The target is a YkgJ family cysteine cluster protein from Methanofollis.

Target sequence: MREEPFSCTLCGRCCMGSGRYIAVLKQTGPREYRCRETITRREFTARVEDRHLSLFARPSVQWTHPAACPFLRQDGVTYLCTIRASRPPFCREYRCVRMRVEKGAAAVGELRGKTGLKTKDAALLALWEGRIAHLDLQDREGRAEAARILEGAGYDPVWYVEAEDLTGTAPPS

Starting nanobody (VHH), numbered sequentially rather than by an antibody scheme: QLQLVESGGGLVQAGGSMRLSCAASRNDNITEMGWHRQAPGKQRELVAKISDEGADYADSVKGRFTISRDNTKNTVYLQMNSLKVEDTAVYYCAANDVTALRLYWGQGTQVTVSS

Predicted structure:
């Protein structure tokens, strides 16, 4: 089963709705804010990173996406989290894309966390709905079975995982 | 707390004009003010916003709408000319508070353009 570390593609899709889960309580320094996760009510400190100060001064994405995270900023066609290193656990652990499906060298589909499989390949969609959609893909055995089914049909699945899951080593200090 | 009070909406014939007003209860830490609109069955969209650096407009309203700010009254205006039936929507005033890092919204005012 092929696996790669998850990396955000800067599309902004999940962060455009995450403002519902983050309340800014007060500014505690020039670049620091005390915040609360609205569901868990846990508090955290958000710090705007030095490299993002000029971008953070630009208008909030909330002007175009009212439910957007207050720390999200648009830079051209990409969307950047200006507090990336100080993100709360909800944001650190979220993987908006869980798997891509390749055929040959081309990506032909993606498994997205909230919306399921996205593909224009009709055969892949039919295979997914018929044999894969009922599997528990949170479970390693379910992922392994999905991989066998996809590979048997000529598709090559690549799963996105946490970096430590690939190496089995402790994160660097 | 920030309160925004809109006024000036109503019914107007296509080709006509209307001016919306929005008064903010305070202006400290308010860097941008503007309007969004929401037509029936559609998503809320930005119409215009203004800051010390100038004004920005949605493409659909450029040349027809003008946003302006009265420095003495903490009030923003939206002058809407050459109105079209597709401009029919609830118009919401919005203001950005840089200390709270959030947009505040008014209650909205209905604008109806009849053919």
């Amino acid at each position: 089963m092929r696996e790669e570390p998850f990396s955000c593609t800067l599309c902004g899709r999940c962060c455009m709705g995450s403002g519902r889960y983050i309340a800014v309580l007060k500014q505690t320094g020039p670049r620091e804010y005390r915040c609360r996760e609205t569901i868990t009510r846990r508090e955290f400190t958000a710090r705007v990173e030095d490299r993002h100060l000029s971008l953070f001064a630009r208008p909030s994405v909330q002007w175009t996406h009212p439910a957007a995270c207050p720390f999200l900023r648009q830079d051209g066609v990409t969307y950047l989290c200006t507090i990336r290193a100080s993100r709360p656990p909800f944001c650190r652990e979220y993987r908006c894309v869980r798997m891509r499906v390749e055929k040959g060298a081309a990506a032909v589909g993606e498994l997205r966390g909230k919306t399921g499989l996205k593909t224009k390949d009709a055969a892949l969609l039919a295979l997914w709905e018929g044999r894969i959609a009922h599997l528990d893909l949170q479970d390693r055995e379910g992922r392994a079975e999905a991989a066998r089914i996809l590979e048997g049909a000529g598709y090559d699945p690549v799963w996105y995982v946490e970096a430590e899951d690939l190496t089995g080593t402790a994160p660097p200090s | 707390q920030l309160q925004l009070v809109e006024s000036g909406g109503g019914l107007v014939q296509a080709g006509g004009s209307m001016r919306l007003s929005c008064a903010a209860s305070r202006n400290d830490n308010i860097t941008e003010m503007g309007w969004h609109r929401q037509a029936p069955g559609k998503q809320r969209e930005l119409v215009a916003k203004i800051s010390d650096e100038g004004a920005d407009y949605a493409d659909s309203v450029k040349g027809r709408f003008t946003i302006s700010r009265d420095n003495t009254k903490n009030t923003v205006y939206l002058q809407m000319n050459s109105l079209k039936v597709e401009d029919t929507a609830v118009y919401y005033c919005a203001a950005n508070d840089v200390t709270a890092l959030r947009l505040y919204w008014g209650q909205g005012t209905q604008v109806t353009v009849s053919s």

Nothing here is measured in a lab: the structures are predictions, and each mutation's effect is judged from the computed interface.

## Mutant 1: position 34

Changing G to S at position 34 weakens the modelled interaction relative to the starting nanobody, our initial template. This CDR1 glycine just grazes the target's W63, and with serine the nanobody can no longer be placed reliably. Glycine has no side chain, so even a small addition may crowd the space beside the tryptophan.

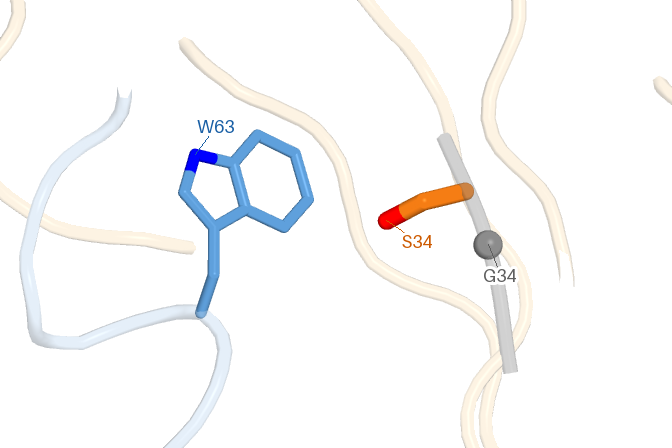
G to S at position 34 beside target W63, with the old residue in gray, the new one in orange and the target in blue. These views use one predicted model apiece and draw its polar contacts as dashes; the description keeps to bonds found in a majority of the models.

## Mutant 2: position 99

With T to S at position 99, the modelled interaction stays about the same, and the template keeps threonine. In CDR3, T99 brushes target V24 and Y33, while serine brushes V24, K26 and Q27. All these contacts are marginal, which suggests that threonine's extra methyl group contributes little.

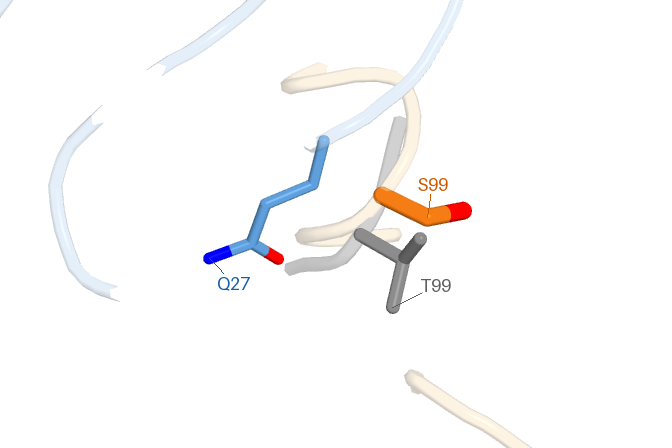
T to S at position 99, shown with target Q27.

## Mutant 3: position 101

The modelled interaction gets weaker on mutating L to S at position 101. This CDR3 leucine nestles against target V24, Y33, F56 and F71, a hydrophobic and largely aromatic patch. The mutant has no dependable predicted pose, probably because serine is too short and polar to cover that surface.

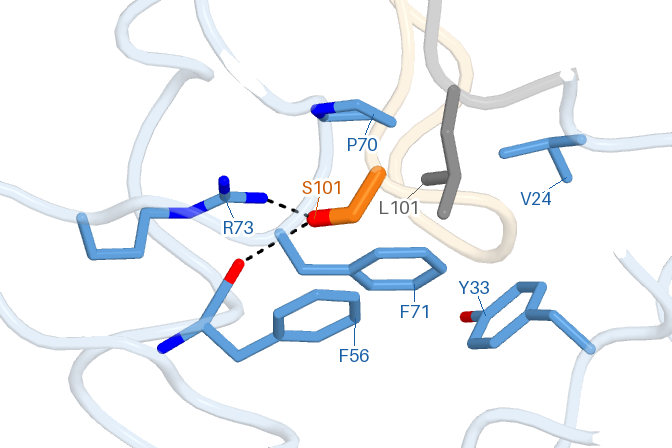
L to S at position 101 among target V24, Y33, F56, P70, F71 and R73.

## Mutant 4: position 33

M to L at position 33 leaves the modelled interaction essentially unchanged. Either side chain at this CDR1 site makes only glancing contact with target W63, so exchanging one hydrophobic residue for the other seems to matter little. Methionine stays in the template.

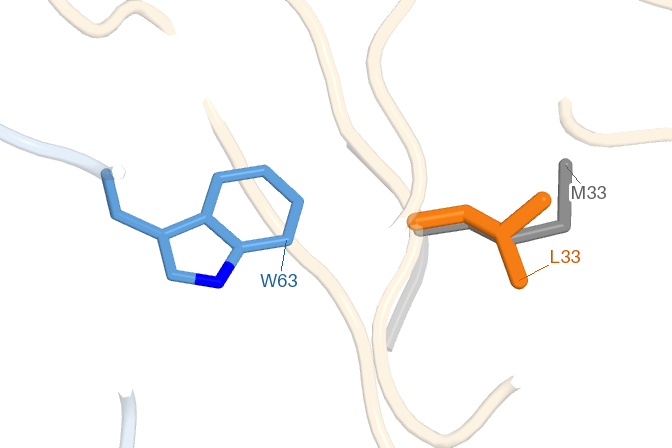
M to L at position 33, with target W63.

## Mutant 5: position 94

Mutating A to V at position 94 gives a weaker modelled interaction. A94, at the base of CDR3, rests its methyl group against target W63, whereas the valine mutant's placement is uncertain. A branched side chain is probably too bulky here, even though it is more hydrophobic.

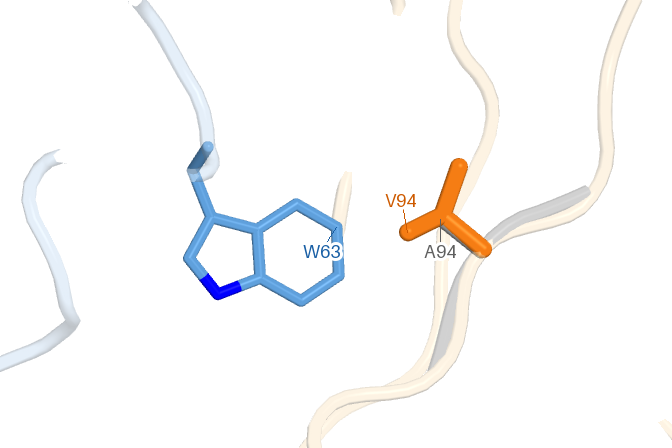
A to V at position 94 near target W63, with the mutant laid onto the template's pose.

## Mutant 6: position 103

When L goes to S at position 103, the modelled interaction weakens. In the template's CDR3, L103 lies against target Q62 and W63 and makes a backbone hydrogen bond to Q62. No trustworthy pose emerges with serine. Since serine could in principle make the same backbone bond, the loss of leucine's nonpolar surface is the likelier cause.

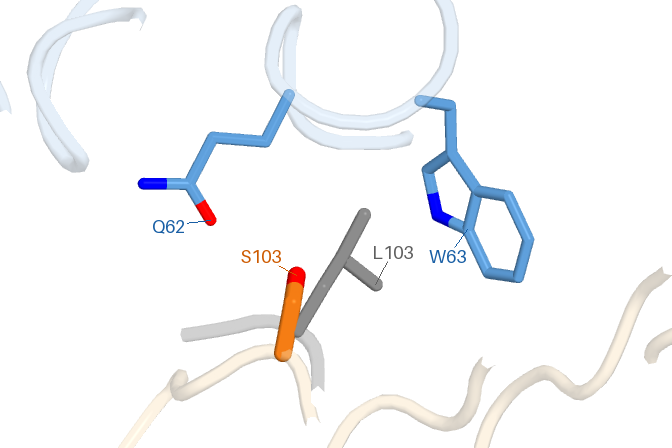
L to S at position 103, overlaid on the template's pose, with target Q62 and W63.

## Mutant 7: position 100

A to L at position 100 makes the modelled interaction much stronger, and this mutant becomes the template. The CDR3 alanine only skims target V24. Leucine reaches along that strand to V24, L25 and K26, still lightly, and the neighbouring binder residue L101 gains packing against target P70.

These are modest changes for such a large effect. Leucine may cover more of the strand while helping to seat L101, but the contacts do not establish that.

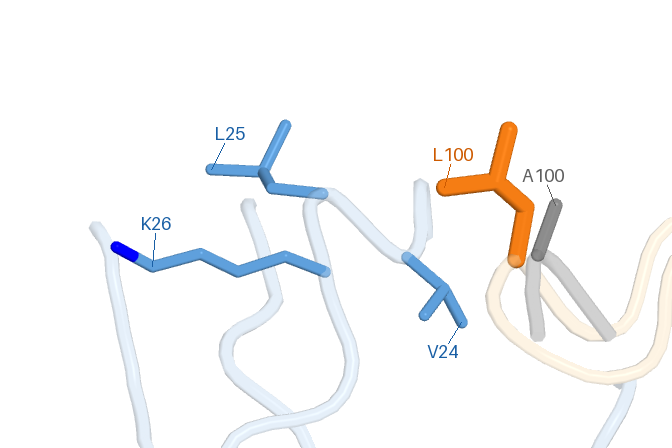
A to L at position 100 alongside target V24, L25 and K26.

## Mutant 8: position 101

Against the new template, L to Y at position 101 leaves the modelled interaction far weaker. Leucine fits among target V24, Y33, F56, P70 and F71, and with tyrosine the prediction does not settle on a reliable arrangement. An aromatic patch need not welcome another ring: tyrosine's bulk, its flat shape or its hydroxyl could each be the problem.

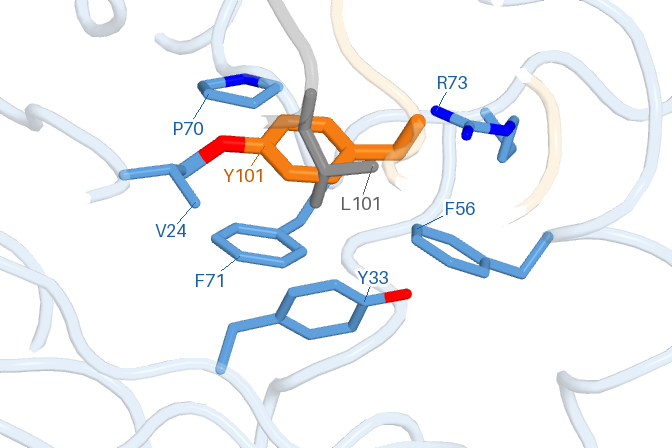
L to Y at position 101, with target V24, Y33, F56, P70, F71 and R73.

## Mutant 9: position 34

The mutation G to E at position 34 sharply weakens the modelled interaction. Glycine's faint contact with target W63 gives way to a complex that cannot be positioned with confidence. Glutamate would bring both bulk and a negative charge next to the indole ring, which fits the crowding suspected with serine.

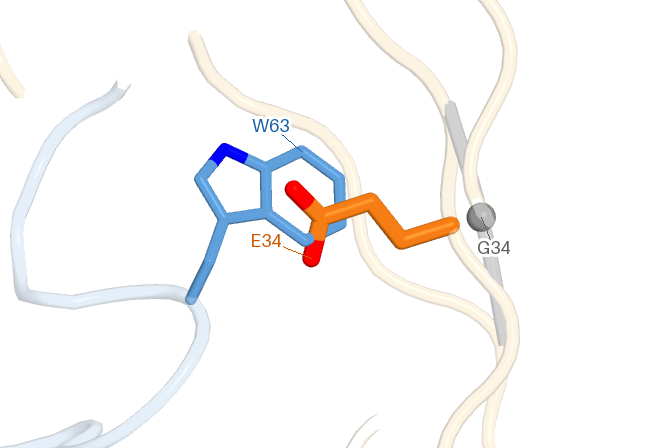
G to E at position 34, superimposed on the template's pose next to target W63.

## Mutant 10: position 100

Going from L to N at position 100 makes the modelled interaction weaker. Asparagine sits more firmly against target V24, but lacks leucine's light contacts with L25 and K26. Closer contact at one spot apparently does not make up for trading a nonpolar side chain for an amide, which is costly to take out of water.

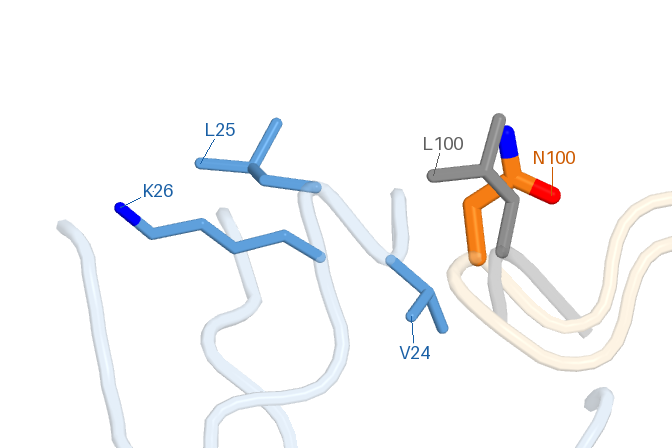
L to N at position 100, with target V24, L25 and K26.

## Mutant 11: position 29

The modelled interaction loses strength with N to G at position 29. Neither residue at this CDR1 site keeps any consistent contact with the target, so the contacts do not explain the result. One possibility is that glycine loosens the loop that also carries the binder's E32, a hydrogen-bond partner of target W63.

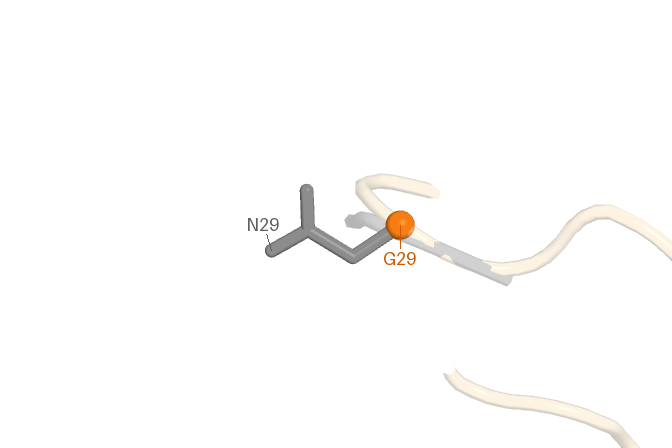
N to G at position 29, with no target residue near enough to draw.

## Mutant 12: position 102

R to N at position 102 produces a much weaker modelled interaction. The CDR3 arginine has only a passing contact with target Q62, while asparagine forms a hydrogen bond to it. The contacts therefore fail to account for the loss, though arginine might contribute through its charge or by shaping the loop. An added hydrogen bond alone is poor evidence of a better design.

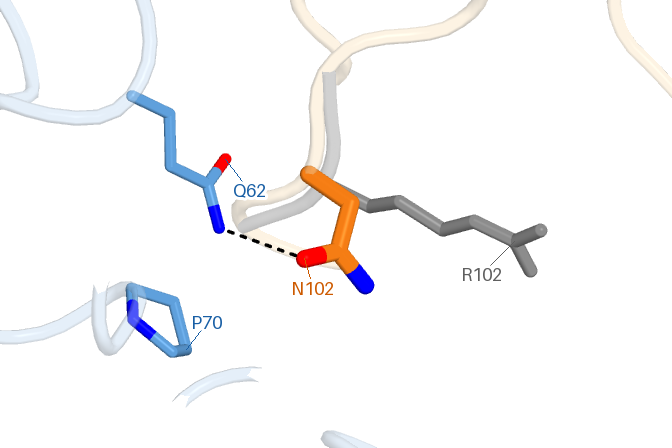
R to N at position 102, shown with target Q62 and P70.

## Mutant 13: position 98

After V to T at position 98, the modelled interaction gets stronger, so the template now carries T98 along with L100. Valine and threonine both sit at the fringe of target Q27 and Y33, and the contacts offer no explanation. Threonine keeps valine's branched shape but replaces a methyl with a hydroxyl, which may suit this CDR3 site if it is partly exposed to water.

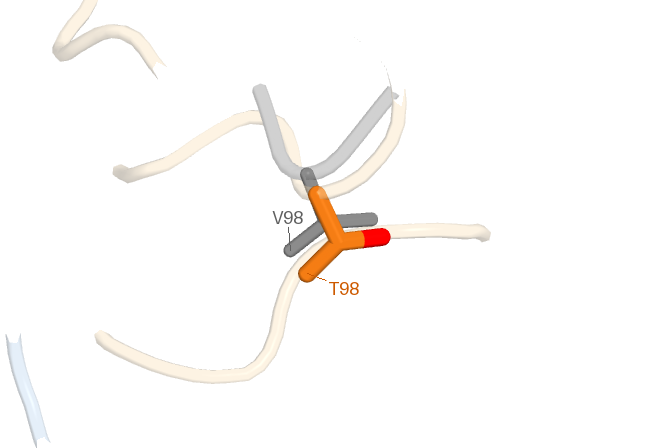
V to T at position 98, where no target residue is close enough to be shown.

## Mutant 14: position 34

On this template, G to L at position 34 greatly weakens the modelled interaction. Where glycine lightly meets target W63, leucine yields no reliable binding geometry. Leucine is uncharged and hydrophobic, so taken with serine and glutamate it points to size, more than polarity, as the shared problem.

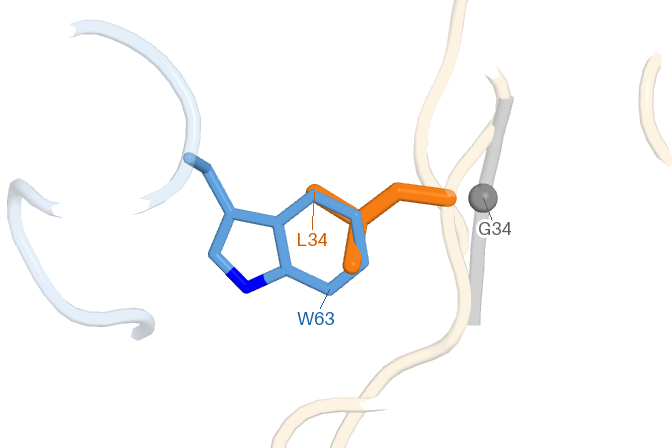
G to L at position 34 by target W63, with the mutant placed on the template's pose.

## Mutant 15: position 100

The modelled interaction becomes far weaker with L to Y at position 100. Tyrosine presses against target L25, replacing leucine's light contact across V24, L25 and K26. As with asparagine, firmer contact with one residue accompanies a poorer result. Set beside alanine too, this suggests a preference for a medium-sized aliphatic side chain lying along the strand.

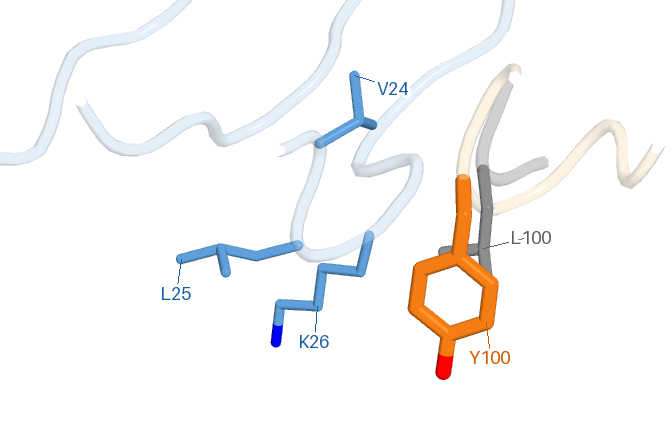
L to Y at position 100 next to target V24, L25 and K26.

## Mutant 16: position 34

Mutating G to F at position 34 makes the modelled interaction much weaker. Phenylalanine packs directly against target W63, which glycine only grazes, and the binder's W105 also comes to rest against it. Meanwhile, the binder's E32 loses its hydrogen bond to W63 and its packing against target P59 and W63. The added ring appears to disturb how the tryptophan is seated, in keeping with a need for open space at position 34.

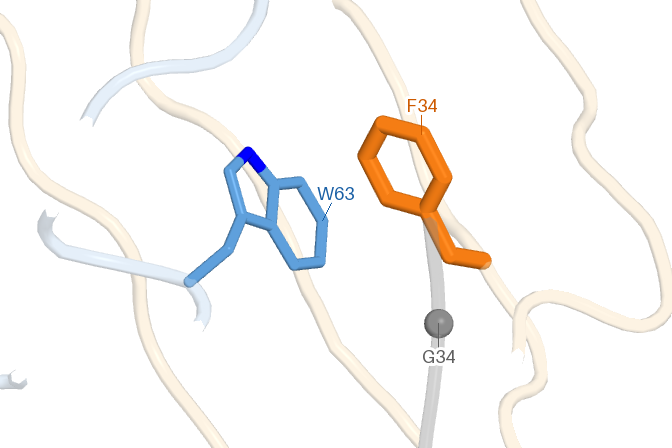
G to F at position 34, with target W63.

## Mutant 17: position 101

With L to F at position 101, the modelled interaction weakens sharply. The template's leucine sits against target V24, Y33, F56 and F71, while the mutant's pose is too uncertain to interpret. Phenylalanine lacks tyrosine's hydroxyl yet also fares badly, so the size or shape of the ring is the likelier obstacle for both.

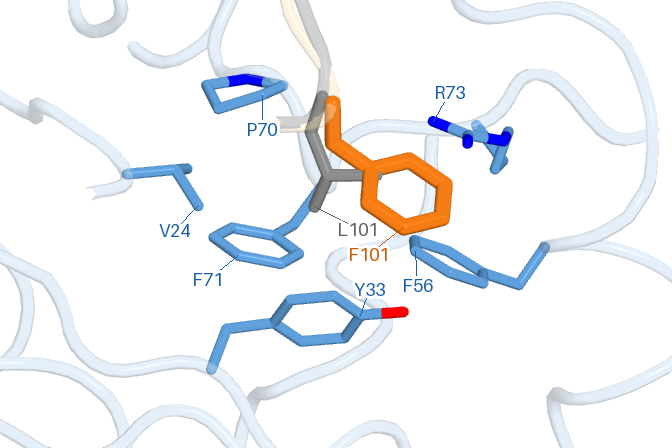
L to F at position 101 among target V24, Y33, F56, P70, F71 and R73.

## The best design and what the target wants

The best design in the series combines A to L at position 100 with V to T at position 98. Its modelled interaction is much stronger than the starting nanobody's, although the interface is predicted with only moderate confidence.

Its sequence: QLQLVESGGGLVQAGGSMRLSCAASRNDNITEMGWHRQAPGKQRELVAKISDEGADYADSVKGRFTISRDNTKNTVYLQMNSLKVEDTAVYYCAANDTTLLRLYWGQGTQVTVSS

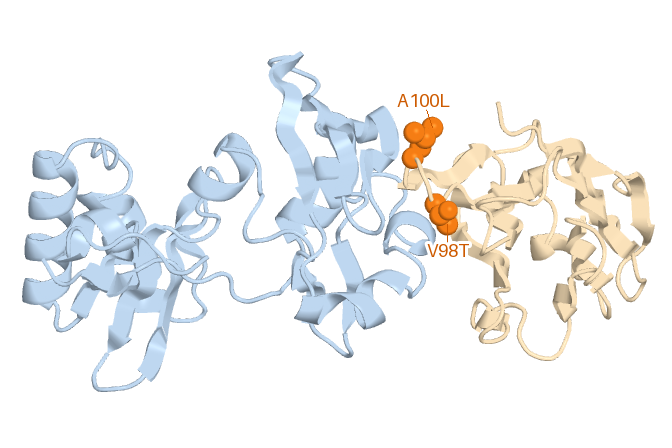
The whole final complex, with the target in pale blue, the binder in pale orange and the side chains changed from the start, T98 and L100, as orange spheres.

The predictions favor a binder built around the target's helical residue W63. The binder's E32, H36, K49, A94 and L103 all pack against it, with E32 hydrogen bonding to it and H36 to its backbone. E32 and K49 also meet target P59, and L103 meets Q62. E32, H36 and K49 are never mutated here, so their importance is inferred from contacts alone. Leaving room for the tryptophan seems important: keep glycine at 34, where every replacement tried weakens the modelled interaction, and prefer alanine to valine at 94. At 103, leucine is favored over the smaller, polar serine.

The other predicted anchor is the binder's L101, on the hydrophobic patch of target V24, Y33, F56 and F71. Leucine is favored there over serine, tyrosine and phenylalanine. Next door at 100, along the target strand from V24 to K26, it is favored over alanine, asparagine and tyrosine. At both positions, avoid small, polar or aromatic replacements.

At the binder's periphery, the predictions favor threonine at 98 and tolerate the conservative swaps tried at 33 and 99. They also favor keeping N29 and R102, so a residue with little or no target contact should not be assumed free to change.